The target was a DUF6455 domain-containing protein from Shimia.

Target sequence: MPDIAKMKRHASLVDTAAARLGIDLEEQALSGALRFDEISDAVLKCMSCTNPDDCAHWLSRNEPVAESPPVYCRNKSLMRRLKEVPA

Starting nanobody, numbered sequentially along the chain: EVQLQASGGGLVQAGGSLRLSCAASGSGFIILSMAWYRQSPGKERELVAKSVIDLKFYADSVKGRFTISNDAAKNTVDLQMNSLKPEDTAVYYCNAAYLEKDGGYEIKPGVWGQGTQVTVSS

Backbone model:
Amino acid sequence: MPDIAKMKRHASLVDTAAARLGIDLEEQALSGALRFDEISDAVLKCMSCTNPDDCAHWLSRNEPVAESPPVYCRNKSLMRRLKEVPA
Amino acid sequence: EVQLQASGGGLVQAGGSLRLSCAASGSGFIILSMAWYRQSPGKERELVAKSVIDLKFYADSVKGRFTISNDAAKNTVDLQMNSLKPEDTAVYYCNAAYLEKDGGYEIKPGVWGQGTQVTVSS
């Protein structure tokens, strides 16, 4: 049975985490810097995260743009790549 | 194996609306993304709108006029097209990427449905 709710939660976490790092996923995808299959892959990797509640808590804080994701983030290589690529 | 059925095309006057629907059928799959592309004569196929899980992406030419919506329980994606212009005339194709349940969660390359003609008269 597909776990649609979990997939939606982790899509939101990926999008929000990217935004917290200063990354606009839509802009990156439409410009061609990010493939759409990389977005779905990132969501699937995020679904295997053992710390989703800590990530959600980190994202709920009203803090400035962060330089890096939490150390446990399964998508830190992707996020670093996207931070390094100007629009 | 996933198969896609597109429907809802037709002839409409400029300023009008149409709603396209794409349904995925088969067994043993989870849809990851569904998208609408269009192709007019003499031009390359271009992305119109895409839903990756529930993240929505729109081409600049359709933002504010088109809305993609998906129903994961029914494995469908719809494209509501409002304020249609003659330049929206094209064959519209749906596309989906999916996981097969067997052998882990390997993402399969996208599959394409047959096109549906949208014609917007002035």
């Amino acid at each position: 049975m597909p776990d649609i709710a979990k997939m939606k939660r982790h899509a939101s976490l990926v999008d929000t985490a990217a935004a917290r790092l200063g990354i606009d996923l839509e802009e990156q995808a439409l410009s061609g810097a990010l493939r759409f299959d990389e977005i779905s892959d990132a969501v699937l990797k995020c679904m295997s995260c053992t710390n989703p509640d800590d990530c959600a808590h980190w994202l709920s804080r009203n803090e400035p743009v962060a330089e890096s994701p939490p150390v446990y983030c399964r998508n830190k290589s992707l996020m670093r790549r996207l931070k390094e690529v100007p629009a | 194996e996933v198969q896609l059925q597109a429907s809802g095309g037709g002839l409409v006057q400029a300023g009008g609306s149409l709603r396209l629907s794409c349904a995925a059928s088969g067994s043993g799959f989870i849809i990851l993304s569904m998208a609408w592309y269009r192709q007019s004569p003499g031009k390359e196929r271009e992305l119109v709108a895409k839903s990756v899980i529930d993240l929505k992406f729109y081409a600049d030419s359709v933002k504010g006029r088109f809305t993609i919506s998906n129903d994961a329980a029914k494995n469908t994606v719809d494209l509501q097209m409002n304020s249609l212009k003659p330049e929206d005339t094209a064959v519209y194709y749906c596309n989906a990427a999916y996981l097969e349940k067997d052998g882990g969660y390997e993402i399969k390359p996208g599959v394409w449905g047959q096109g549906t003609q949208v014609t917007v008269s002035s």

All structures and outcomes here came from computational prediction, with no affinities measured.

## Step 1: positions 54 and 107

Replacing D to M at position 54 and I to V at position 107 gave a far poorer predicted binder than the parent, the best design so far. D54 in CDR2 had rested against target K8, and I107 in CDR3 against target D41 and L44. The variant had no reliable docking arrangement, so neither replacement could be singled out, and both were dropped.

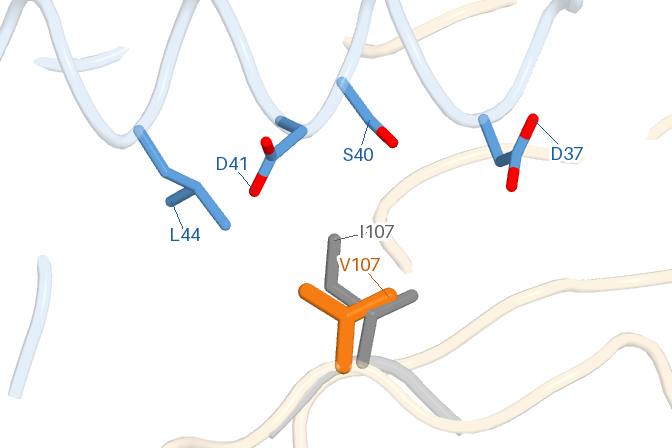
I to V at position 107 near target S40, D41 and L44, with the old side chain gray, the new one orange and target residues blue. Dashes in these pictures mark polar contacts in a single prediction; only those that persist from model to model count as bonds in the text.

## Step 2: positions 52 and 101

With V to L at position 52 and K to R at position 101, the nanobody underperformed in silico. L52 kept contact with target F36 and I39 but lost S40, perhaps because leucine branches farther from the backbone. R101 lay closer against target M1, and binder Y105 reached target P2, but these gains evidently did not compensate. The parent stayed.

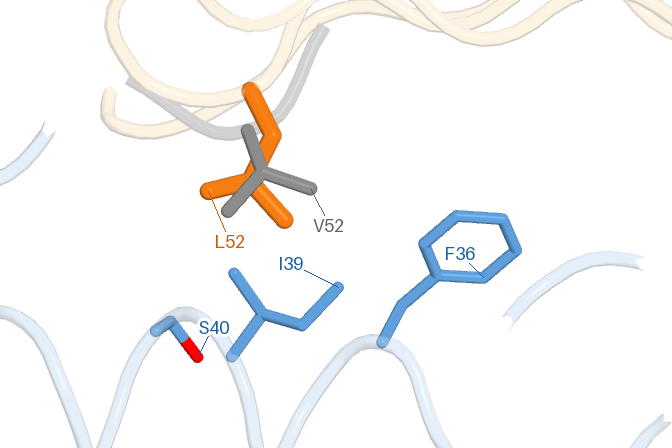
V to L at position 52, beside target F36, I39 and S40.

## Step 3: position 99

L to D at position 99 alone produced a far poorer predicted binder and was discarded. L99 in CDR3 had lain against target L44, whereas the variant could not be placed dependably. A carboxylate is costly to strip of water, which probably made it unsuitable for this nonpolar surface.

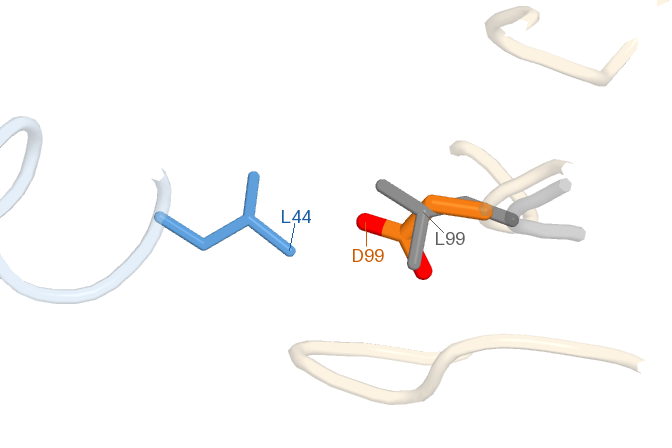
L to D at position 99, beside target L44.

## Step 4: positions 32, 53 and 57

The combination of L to N at position 32, I to V at position 53 and F to M at position 57 underperformed heavily in silico. In the parent, L32 in CDR1 met target S40 and L44. In CDR2, I53 nestled among target M7, K8, A11 and V43, while F57 covered target E26, A29, F36 and I39. No credible complex emerged, possibly because every replacement gave up nonpolar bulk. None was kept.

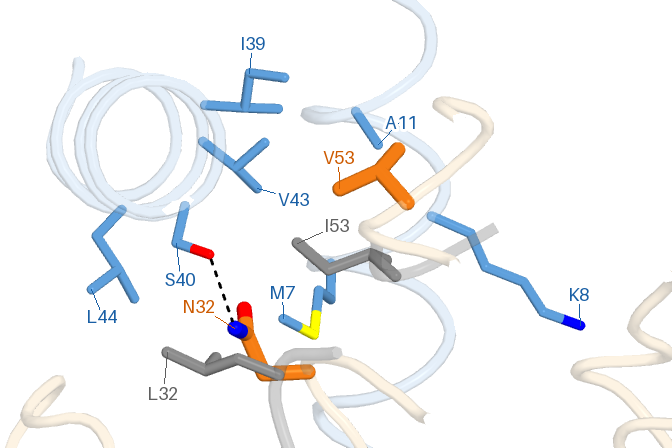
I to V at position 53 and L to N at position 32, with target M7, A11, S40, V43 and L44.

## Step 5: positions 53, 57 and 58

I to L at position 53, F to V at position 57 and Y to T at position 58 together made a much poorer predicted binder. Y58 had only grazed target E26 and L30, so reshaping I53 or removing the broad F57 ring seemed likelier causes. The binding mode was too uncertain to tell, and the parent remained.

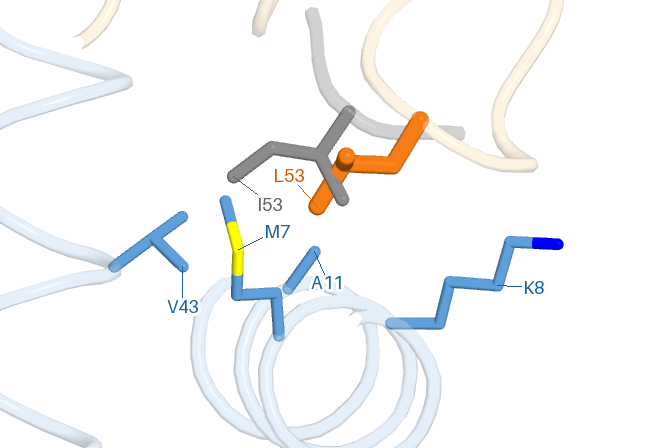
I to L at position 53, among target M7, K8, A11 and V43.

## Step 6: position 50

After K to Y at position 50, the design underperformed in silico. K50 had leaned on target F36. Tyrosine added target A29 and I39 and hydrogen-bonded to the backbone of target R35 and F36, with further gains nearby. However, binder L47, V52 and F57 all lost F36, suggesting that the ring displaced a better-fitting cluster. Lysine was retained.

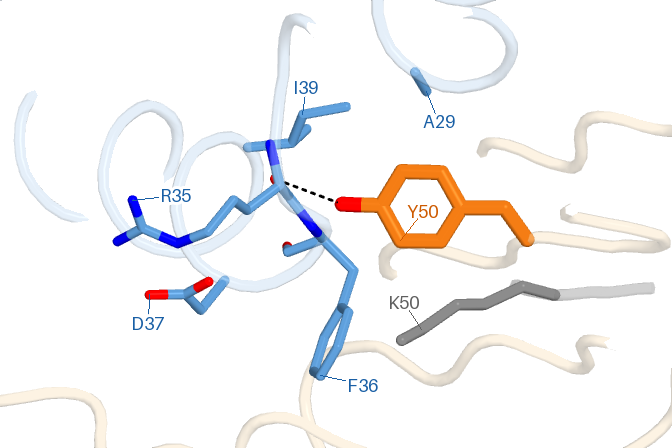
K to Y at position 50, near target A29, R35, F36 and I39.

## Step 7: position 58

Y to S at position 58 yielded a better predicted binder, which became the parent. Where tyrosine had brushed target E26 and L30, S58 hydrogen-bonded to E26 through its own backbone. The smaller side chain may have let this stretch of CDR2 settle closer to the target.

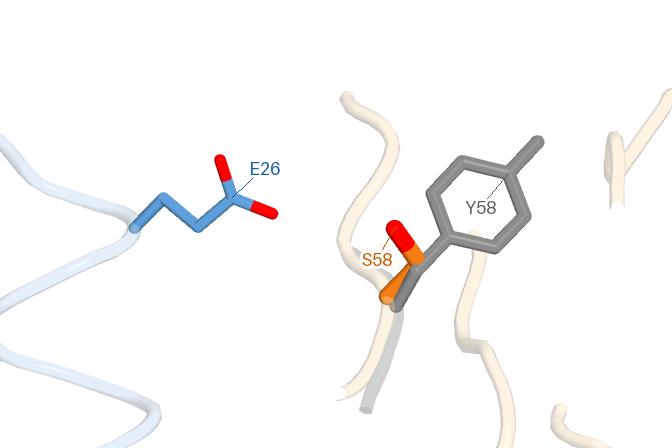
Y to S at position 58, beside target E26.

## Step 8: positions 53, 58 and 105

A variant carrying I to Y at position 53, S to T at position 58 and Y to H at position 105 underperformed by a wide margin in silico. T58 preserved the backbone bond, and H105 skimmed target L44 where tyrosine had made no lasting contact. Y53 lost target K8, which formed a salt bridge with binder D54, while binder V52 lost target I39 and S40. Crowding by the ring at 53 was a plausible but unisolated cause. The set was dropped.

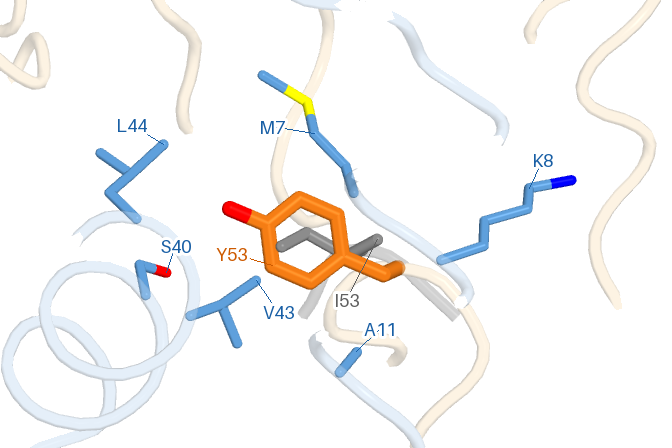
I to Y at position 53, near target M7, K8, A11 and V43.

## Step 9: position 53

On its own, I to M at position 53 gave a far poorer predicted binder. Methionine kept target M7 and V43 but exchanged K8 and A11 for S40 and L44. Since both side chains are hydrophobic, the site appeared to favor the compact, branched shape of isoleucine, which stayed.

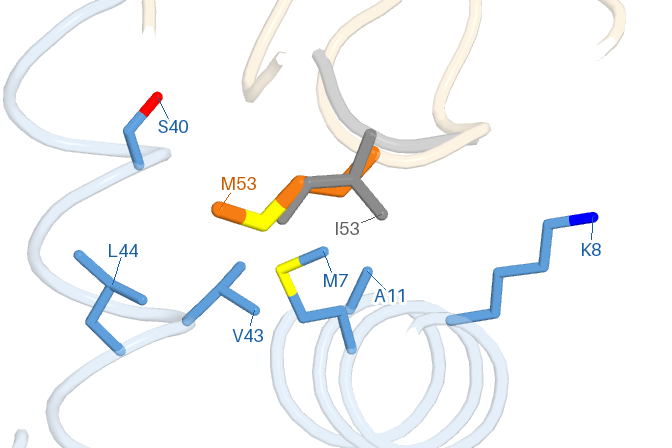
I to M at position 53, among target M7, K8, A11, S40, V43 and L44.

## Step 10: positions 32, 101 and 105

Introducing L to Y at position 32, K to M at position 101 and Y to M at position 105 left a design that underperformed in silico. Y32 firmed up light contacts with target M7 and S40, M101 still met target M1, and M105 reached target P2 and L44. Binder I30 lost M1, but the contacts offered no clear explanation. The parent was unchanged.

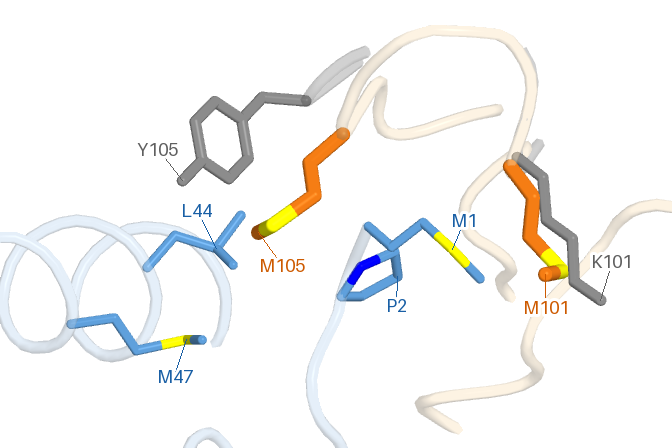
Y to M at position 105 and K to M at position 101, near target M1, P2, L44 and M47, with the old binder superimposed on the new pose.

## Step 11: positions 100 and 107

E to L at position 100 with I to V at position 107 outperformed the parent in silico, and both were carried forward. L100 grazed target P2, where glutamate had had no persistent partner. V107 brushed target L44 instead of S40 and D41, and binder I30 lost target M1. These faint contacts did not account for the gain, though CDR3 may have settled differently.

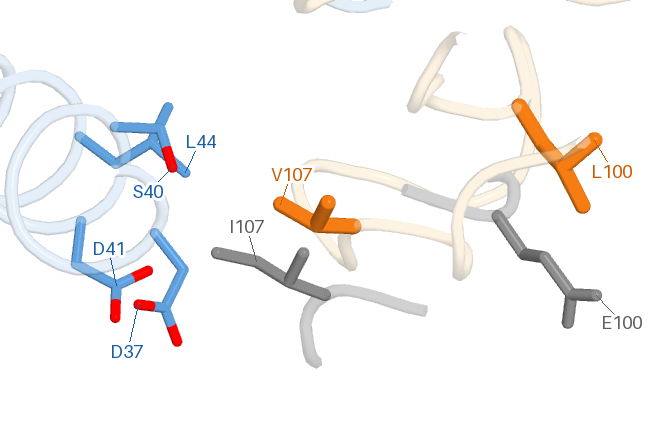
I to V at position 107 and E to L at position 100, with target D37, S40, D41 and L44.

## Step 12: positions 101 and 105

K to N at position 101 and Y to K at position 105 resulted in a poorer predicted binder. In the new parent, Y105 lay against target P2, M7, L44 and M47 and hydrogen-bonded to the backbone of target D3. K105 held none of these, whereas N101 still met target M1. Losing the ring from this nonpolar patch was the likelier cause, and neither replacement was kept.

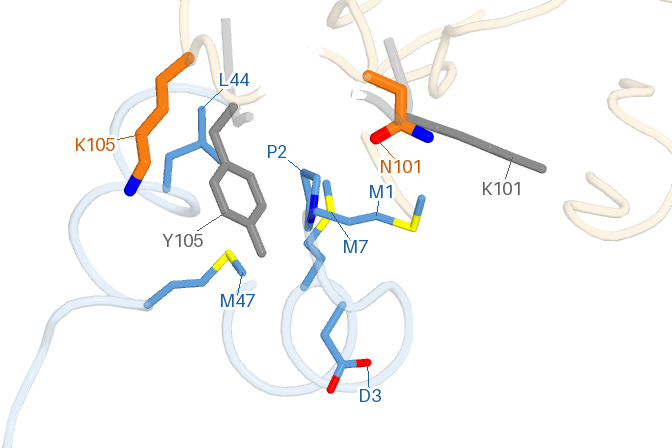
Y to K at position 105 and K to N at position 101, near target M1, P2, D3, M7, L44 and M47.

## Step 13: positions 52, 97 and 99

Together, V to I at position 52, A to E at position 97 and L to M at position 99 made a better predicted binder and the next parent. V52 had by then met only target S40, while I52 also reached F36 and I39. M99 kept the contacts that leucine now made with target P2 and M7, and position 97 stayed clear of the target. Extending valine while keeping its branch near the backbone may have helped, but no variant isolated this.

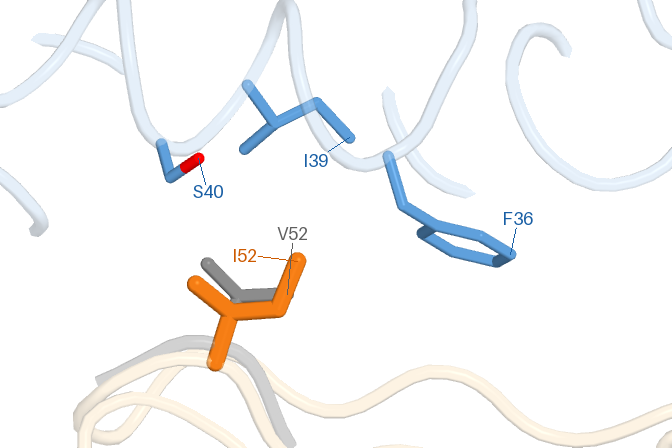
V to I at position 52, beside target F36, I39 and S40.

## Step 14: position 54

D to S at position 54 performed about as well as the parent in silico and was not adopted. Both residues only skimmed target K8 and A11, suggesting that the negative charge contributed little here.

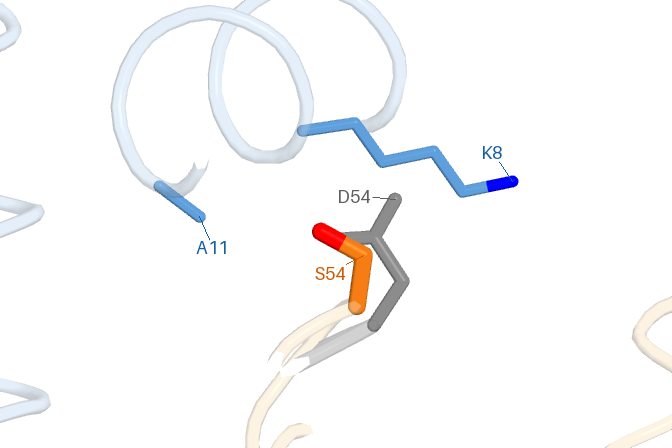
D to S at position 54, beside target K8 and A11.

## Step 15: positions 30, 99 and 100

With I to T at position 30, M to T at position 99 and L to E at position 100, the nanobody was a poorer predicted binder. T30 traded target M1, P2 and I4 for M7, while T99 and E100 lost steady contact. Binder Y105 also lost its bond to target D3. New contacts around target S40 and L44 apparently could not offset the reduced nonpolar cover of the target's N-terminus. The parent stayed.

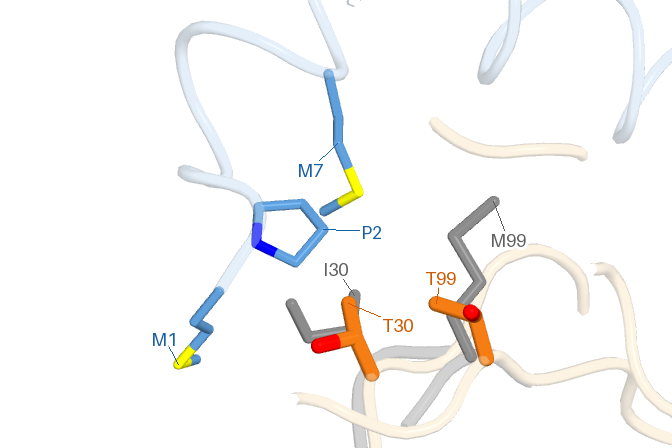
I to T at position 30 and M to T at position 99, near target M1, P2 and M7, with the old binder superimposed on the new pose.

## Step 16: positions 55 and 105

The pairing of L to I at position 55 and Y to R at position 105 underperformed in silico and was dropped. I55 preserved contact with target A11 and D15. R105 hydrogen-bonded to target S48 and the L44 backbone but gave up tyrosine's nonpolar contacts and its bond to target D3. Binder I30, I53 and M99 also lost contacts, suggesting that the polar bonds were a poor substitute for the ring.

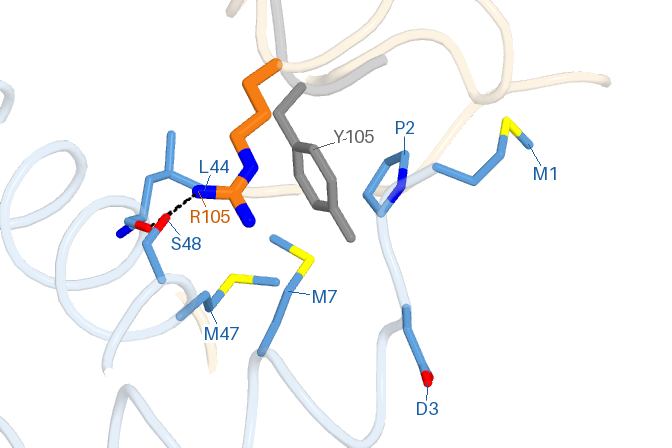
Y to R at position 105, near target P2, D3, M7, L44, M47 and S48.

## The final design

The best design, from step 13, was a far better predicted binder than the start and had a confidently modelled interface. It carried I52, S58, E97, M99, L100 and V107.

Final sequence: EVQLQASGGGLVQAGGSLRLSCAASGSGFIILSMAWYRQSPGKERELVAKSIIDLKFSADSVKGRFTISNDAAKNTVDLQMNSLKPEDTAVYYCNAEYMLKDGGYEVKPGVWGQGTQVTVSS

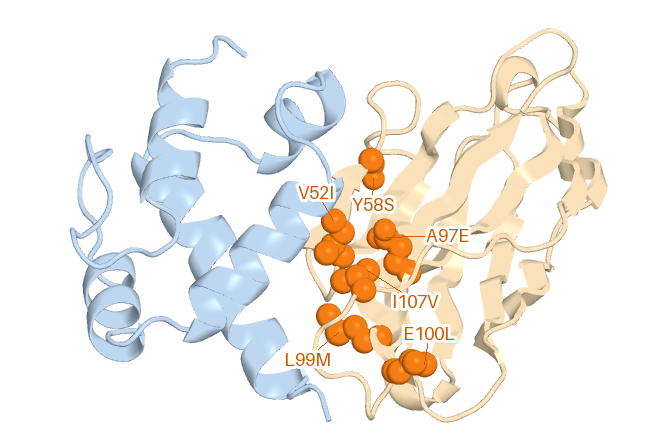
The final complex, with the target pale blue, the binder pale orange and side chains that differ from the start as orange spheres.

The predictions favored closely fitted nonpolar side chains over two target surfaces. On the helices, binder I53 sat among target M7, K8, A11 and V43, with binder L55 alongside, while binder L47, K50, I52 and F57 surrounded target F36. A small residue at binder position 58 and a salt bridge from binder K63 engaged target E26. At the target's N-terminus, the favored partners were hydrophobic I30 and M99 and aromatic Y105, with binder K101 bonding backbone to backbone with target M1.

The clearest things to avoid, each tested alone, were methionine at binder position 53, aspartate at 99 and tyrosine at 50. Combined replacements also argued, less directly, against any other departure from I53, losing the rings at 57 or 105, and placing polar residues at 30 or 99. Added hydrogen bonds were not favored when they came at the cost of nonpolar fit.